Interviewer: The target is a UbiC transcription regulator-associated domain-containing protein from Streptomyces: MLEVAEVLPPADVAEALNLPEGGSAVLRHQLLLMDDEPAELVKSYHPLEIARGTAITERRRITGGTPALLADLGHPPRLSVDRVSARVPTQEQYKALRLPSDLPVLRTLRVVYSDDERPIEATVMVKAGHLYELQYEFTPD

The starting antibody Fv, numbered sequentially along each chain, is: VH: QVQLQQSGADLVRPGASVKLSCTASGFFFSAYYMHWVKQRPEQGLEWIGRILSLDDSIKYAPKFQDKATLTADTSSNTAYLQLSSLTSEDTAVYYCGRSTSESSWGQGTTLTVSS VL: DIVMTQSQKLMSTSVGDRVSITCKASQIINNDLAWYQQKPGQSPKPLIYLASRRQTGVPDRFTGSGSGTDFTLTINNVQSDDLADYFCLQLKDDPLTFGAGTKLELK

Designer: All structures and effects on binding here are computed, not measured.

Interviewer: Does heavy-chain T100D favour binding or disfavour it?

Designer: It is predicted to disfavour it. Thr100, in CDR-H3, rests against Gly53 in a target loop, and with aspartate there is no reliable model of the complex. Trading threonine's methyl group for a charge may spoil that fit, at least in these surroundings.

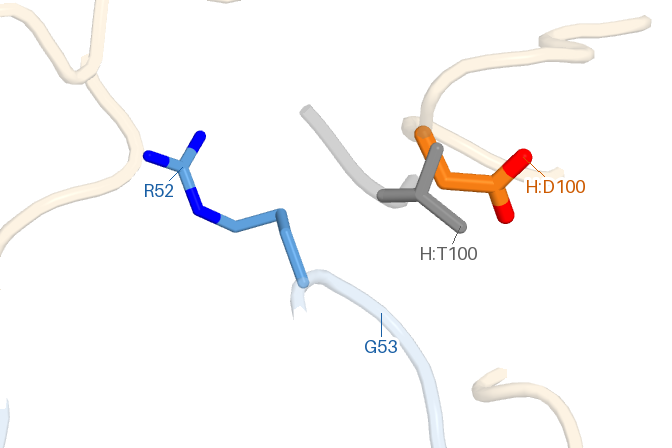
Heavy-chain T100D with target Arg52 and Gly53, showing the old side chain in gray, the new one in orange and target residues in blue. Each close-up shows one of several predicted models, with close polar atoms joined by dashes; the text follows the consensus of the predictions, so the two can differ.

Interviewer: Is heavy-chain S101K likely to hurt the interaction?

Designer: Yes, it is expected to hurt. Ser101 in CDR-H3 hydrogen-bonds to the backbone of target Leu48. The lysine mutant cannot be placed with confidence, but a long, charged chain is plausibly a poor substitute for a small hydroxyl so near the target's main chain.

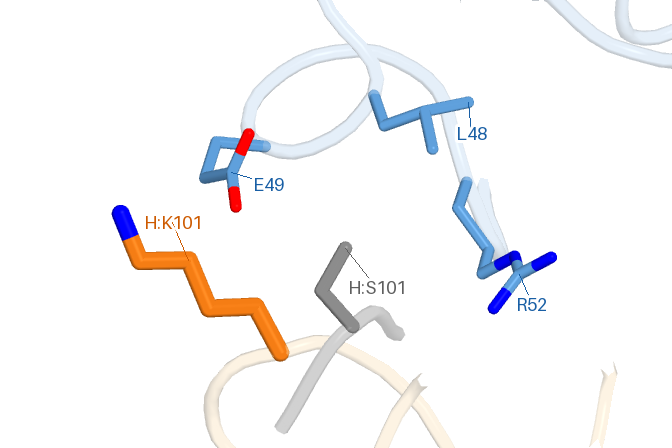
Heavy-chain S101K, overlaid on the earlier pose, with target Leu48, Glu49 and Arg52.

Interviewer: Claim: the mutant with heavy-chain Y33F, D55L and S57I binds better than the incumbent. Agree or disagree?

Designer: Disagree; its predicted binding is far worse. All three positions face target Glu58. Tyr33 in CDR-H1 and Ser57 in CDR-H2 hydrogen-bond to it, while Asp55 in CDR-H2 brings a like charge close. No dependable pose emerges for the mutant. Surrounding a carboxylate with nonpolar groups probably costs more than removing the repulsion gains, though no single mutation can be blamed.

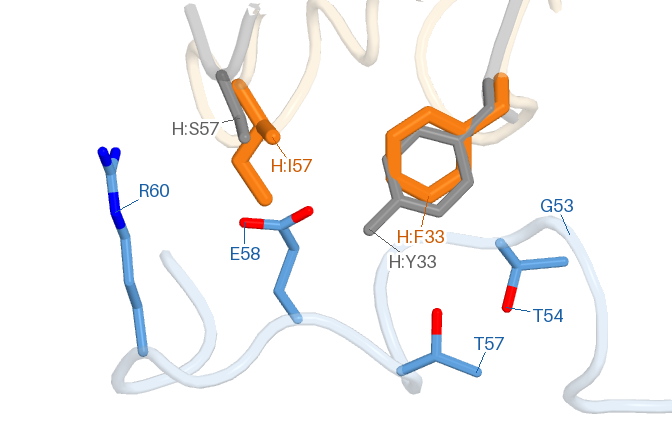
Heavy-chain Y33F and S57I, overlaid on the earlier pose, with target Gly53, Thr54, Thr57, Glu58 and Arg60.

Interviewer: Light-chain D32Y: keep or toss, binding-wise?

Designer: Toss; modelled binding worsens sharply. Asp32 in CDR-L1 makes a salt bridge with target Arg52, although it also lies near the negative charge of target Glu6. Tyrosine cannot form that bridge and may be too bulky here. Where its ring would settle is unresolved.

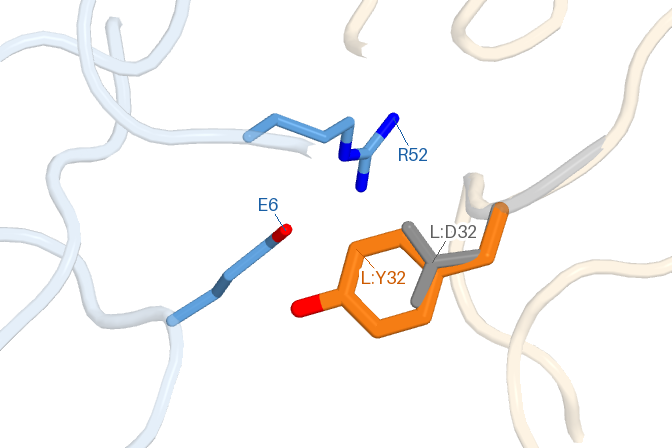
Light-chain D32Y, overlaid on the earlier pose, with target Glu6 and Arg52.

Interviewer: Does heavy-chain T100E weaken or strengthen binding?

Designer: It weakens predicted binding greatly. Threonine's contact with target Gly53 gives way to an uncertain complex. Glutamate fares worse than aspartate with the same charge, which suggests that length matters beside this loop.

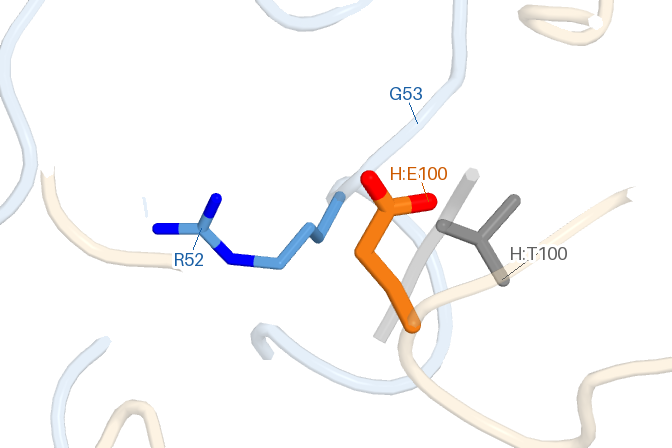
Heavy-chain T100E with target Arg52 and Gly53.

Interviewer: What happens to binding if we go with heavy-chain S101E?

Designer: It is computed to get much weaker, with no convincing bound arrangement. Glutamate probably cannot reproduce serine's hydrogen bond to the backbone of target Leu48. Since lysine also loses here, size is a likelier explanation than the sign of the charge alone.

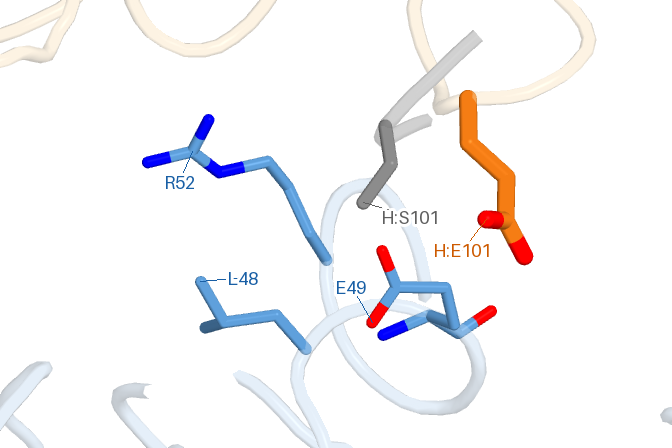
Heavy-chain S101E, overlaid on the earlier pose, with target Leu48, Glu49 and Arg52.

Interviewer: Does heavy-chain Y33F alone favour binding or disfavour it?

Designer: Neither, the prediction suggests, so the incumbent keeps tyrosine. Phenylalanine preserves the main-chain hydrogen bond with target Gly53 and the packing against Gly53, Thr54 and Glu58. The hydroxyl's bond to Glu58 goes, while target Glu49 gains a backbone hydrogen bond from heavy-chain Ser101 and contact with light-chain Leu50. The hydroxyl thus looks dispensable, and the earlier triple mutant's loss probably involves D55L, S57I or the combination.

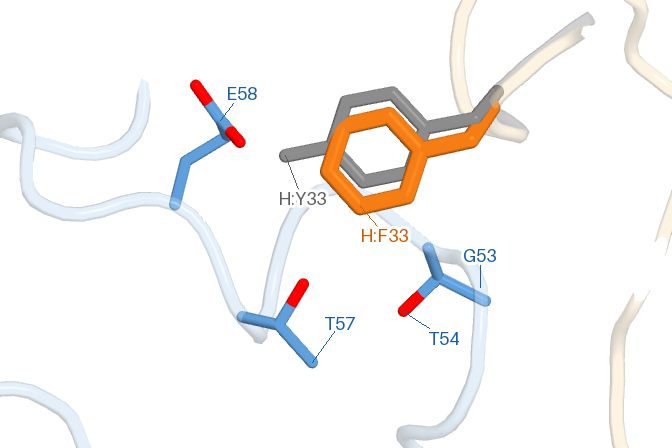
Heavy-chain Y33F with target Gly53, Thr54, Thr57 and Glu58.

Interviewer: Is heavy-chain S101N likely to hurt the interaction?

Designer: Yes, the prediction is that it does. Asparagine can donate hydrogen bonds, yet no trustworthy pose shows it replacing serine's bond to the backbone of target Leu48. Polarity alone seems insufficient; even a modest amide may be too large.

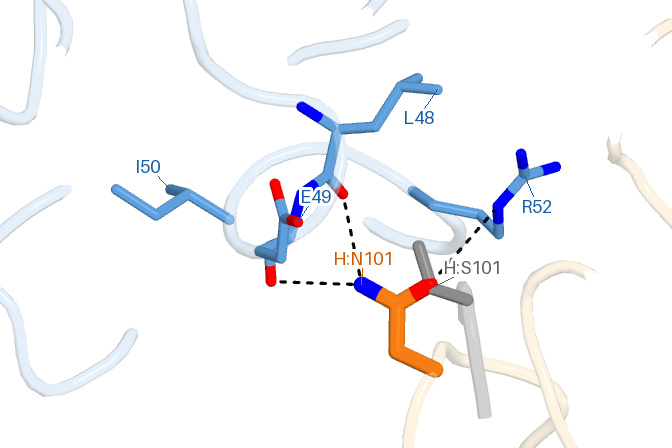
Heavy-chain S101N with target Leu48, Glu49, Ile50 and Arg52.

Interviewer: Claim: light-chain D32E makes a better binder than the incumbent. Agree or disagree?

Designer: Disagree; it is predicted to bind far worse, and its placement is uncertain. The charge is unchanged, so reach is the likely issue. An extra methylene could misalign the salt bridge with target Arg52 or push the carboxylate toward target Glu6.

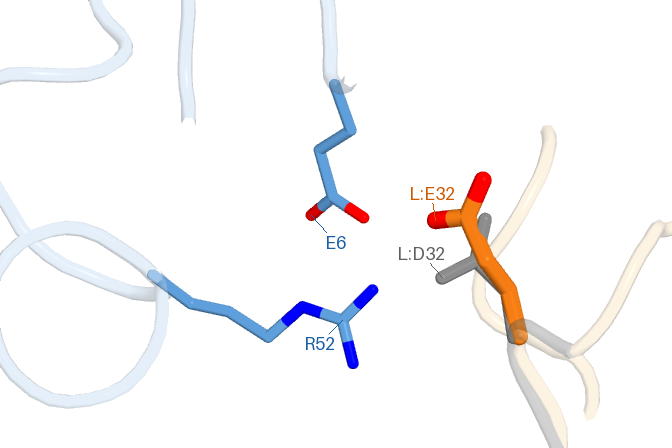
Light-chain D32E, overlaid on the earlier pose, with target Glu6 and Arg52.

Interviewer: Heavy-chain A31V: keep or toss?

Designer: Toss; computed binding falls steeply. Ala31 in CDR-H1 makes a backbone-to-backbone hydrogen bond with Ala55 in a target helix, which requires a close approach. Valine's branched side chain may obstruct that approach, although the mutant's structure is too uncertain to show it.

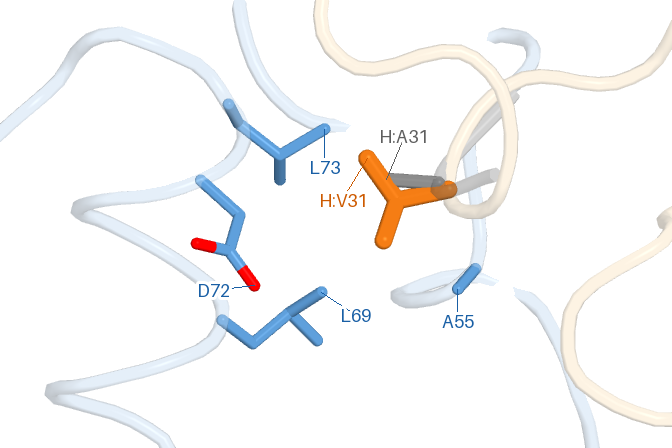
Heavy-chain A31V with target Ala55, Leu69, Asp72 and Leu73.

Interviewer: Do heavy-chain Y32K and D55Y, together with light-chain R53K, weaken or strengthen binding?

Designer: They weaken it severely in the prediction, leaving no reliable pose. In the incumbent, heavy-chain Tyr32 lies against target Thr54 and Leu73, heavy-chain Asp55 sits near target Glu58, and light-chain Arg53 in CDR-L2 forms a salt bridge with target Glu49. Lost aromatic packing, added bulk or altered salt-bridge geometry could each contribute, and this mutant cannot separate them.

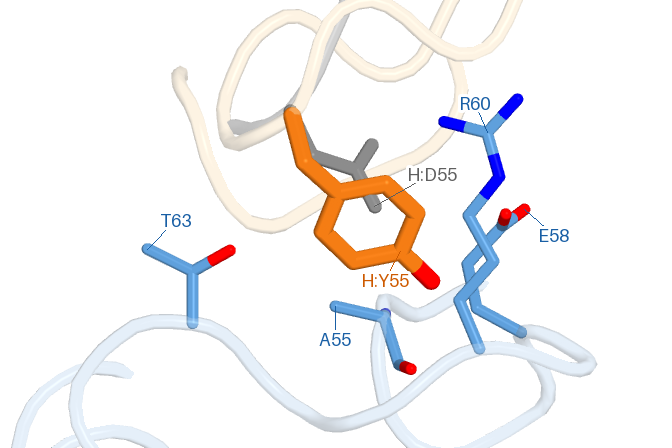
Heavy-chain D55Y, overlaid on the earlier pose, with target Ala55, Glu58, Arg60 and Thr63.

Interviewer: What happens to binding with heavy-chain A31G?

Designer: It is predicted to improve, and this mutant becomes the incumbent. Glycine keeps the same backbone hydrogen bond with target Ala55, so the contacts do not explain the gain. With glycine ahead of alanine and valine far behind, less bulk or more backbone freedom seems to suit this spot.

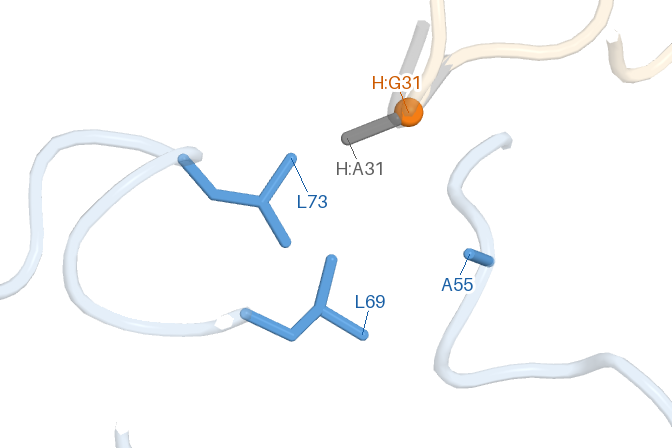
Heavy-chain A31G with target Ala55, Leu69 and Leu73.

Interviewer: Does heavy-chain D55S favour binding or disfavour it?

Designer: It favours modelled binding, and joins A31G in the incumbent. Aspartate holds a negative charge near target Glu58, whereas serine hydrogen-bonds to that residue. Both make a backbone hydrogen bond to target Arg60. The gain plausibly comes from turning a repulsion into an attraction without adding bulk.

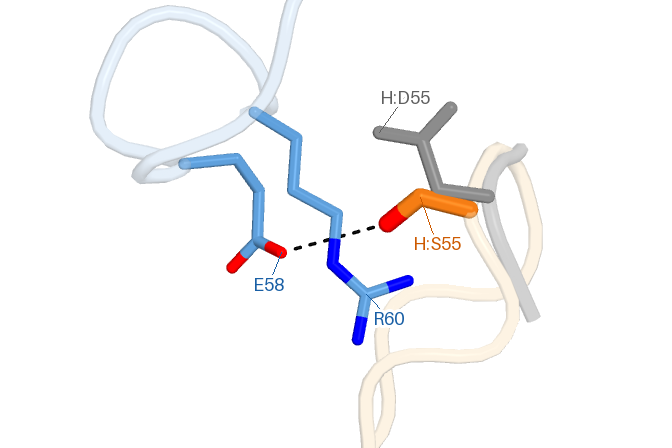
Heavy-chain D55S with target Glu58 and Arg60.

Interviewer: Is heavy-chain T100D, combined with light-chain D32H and L50I, likely to hurt the interaction?

Designer: No, it is actually predicted to help, and all three mutations are carried forward. Light-chain His32 gives up aspartate's salt bridge but hydrogen-bonds to both target Glu6 and Arg52, and rests against the arginine. Neighbouring light-chain Asn31 also gains a hydrogen bond to Arg52. In CDR-L2, the incumbent's Leu50 only grazes target Leu48, Glu49 and Arg52, whereas isoleucine sits against the helical Leu48 and Glu49.

On the heavy-chain side, Asp100 merely brushes target Arg52 and Gly53, where threonine packs against the glycine, and Tyr33 loses its packing with target Thr54. Since T100D alone is unfavourable in the starting design, the light-chain changes may outweigh it or alter its surroundings. No one mutation can be given the credit.

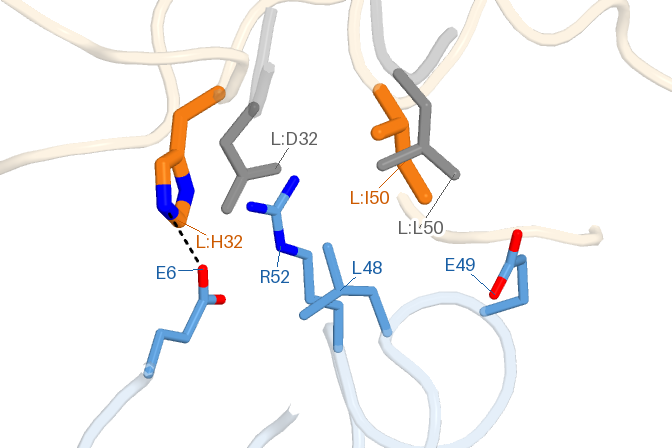
Light-chain D32H and L50I with target Glu6, Leu48, Glu49 and Arg52.

Interviewer: Claim: adding heavy-chain L52W, D56F and S57Y gives a better binder than the incumbent. Agree or disagree?

Designer: Disagree; expected binding is much worse. In CDR-H2, Leu52 nestles against target Ala55 and Glu58, Asp56 just reaches target Arg60, and Ser57 hydrogen-bonds to target Glu58. The mutant has no well-defined placement. Three aromatic rings probably overcrowd this region, but their separate effects are unknown.

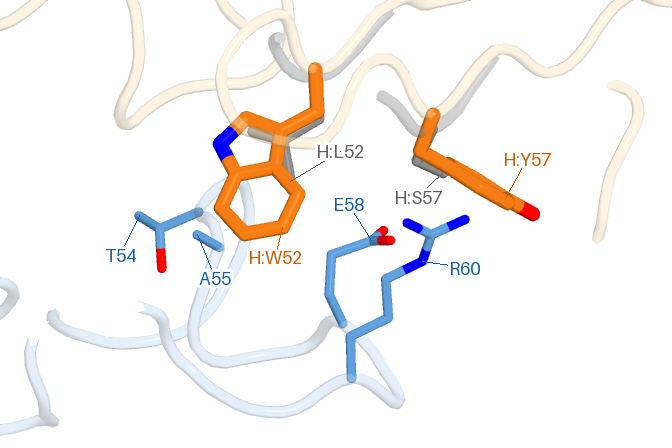
Heavy-chain L52W and S57Y, overlaid on the earlier pose, with target Thr54, Ala55, Glu58 and Arg60.

Interviewer: Light-chain H32Q: keep or toss?

Designer: Toss; predicted binding worsens. Glutamine still leans on target Arg52 but loses histidine's hydrogen bonds to it and to Glu6. Light-chain Ile50 also shifts its packing from target Leu48 and Glu49 to Arg52. Histidine's compact ring seems to present a donor and an acceptor in a geometry that the flexible amide does not match.

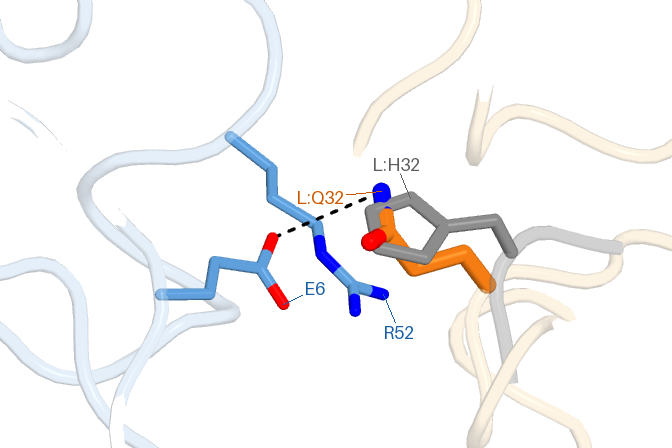
Light-chain H32Q with target Glu6 and Arg52.

Interviewer: Which design comes out best overall?

Designer: The one with heavy-chain A31G, D55S and T100D and light-chain D32H and L50I. It is predicted to bind far better than the start, with a confidently modelled interface.

Its sequence is: VH: QVQLQQSGADLVRPGASVKLSCTASGFFFSGYYMHWVKQRPEQGLEWIGRILSLSDSIKYAPKFQDKATLTADTSSNTAYLQLSSLTSEDTAVYYCGRSDSESSWGQGTTLTVSS VL: DIVMTQSQKLMSTSVGDRVSITCKASQIINNHLAWYQQKPGQSPKPLIYIASRRQTGVPDRFTGSGSGTDFTLTINNVQSDDLADYFCLQLKDDPLTFGAGTKLELK

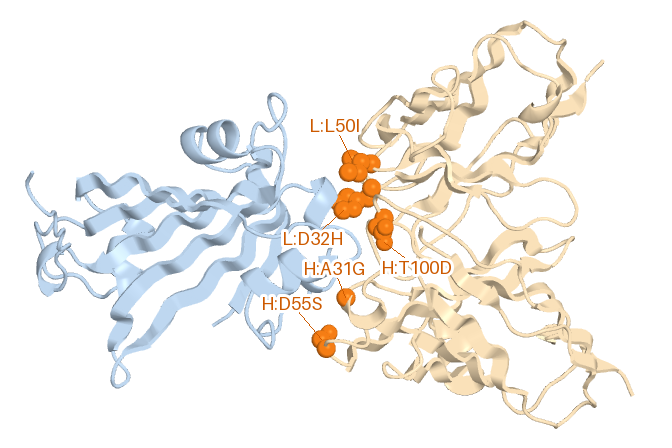
The whole final complex, with the target pale blue, the binder pale orange and side chains that differ from the start as orange spheres.

Interviewer: What does this target want from a binder?

Designer: The predictions favour a close fit to its main chain. Heavy-chain Gly31 and Tyr33 bond backbone to backbone with target Ala55 and Gly53, and heavy-chain Ser101 bonds to the backbone of target Glu49 in the final model. Heavy-chain aromatics supply packing: Phe28 against target Asp72, Tyr32 against Thr54 and Leu73, and Tyr33 against Gly53 and Glu58. At position 33, phenylalanine does about as well in the starting design.

Around target Glu58, they favour small, neutral hydrogen-bond donors, heavy-chain Ser55 and Ser57, beside the packing of Leu52. Among light-chain residues, they favour His32 bridging target Glu6 and Arg52, supported by Asn31, with Ile50 against the target helix and Arg53 paired with target Glu49.

They disfavour branching at heavy-chain 31, larger replacements for heavy-chain Ser101, glutamate at heavy-chain 100, and tyrosine, glutamate or glutamine at light-chain 32. Heavy-chain Asp100 is supported only in combination. Mutants that bring bulky or nonpolar groups around target Glu58 all fare poorly, though each carries several mutations, so small polar side chains are the better-supported choice at heavy-chain 55 and 57.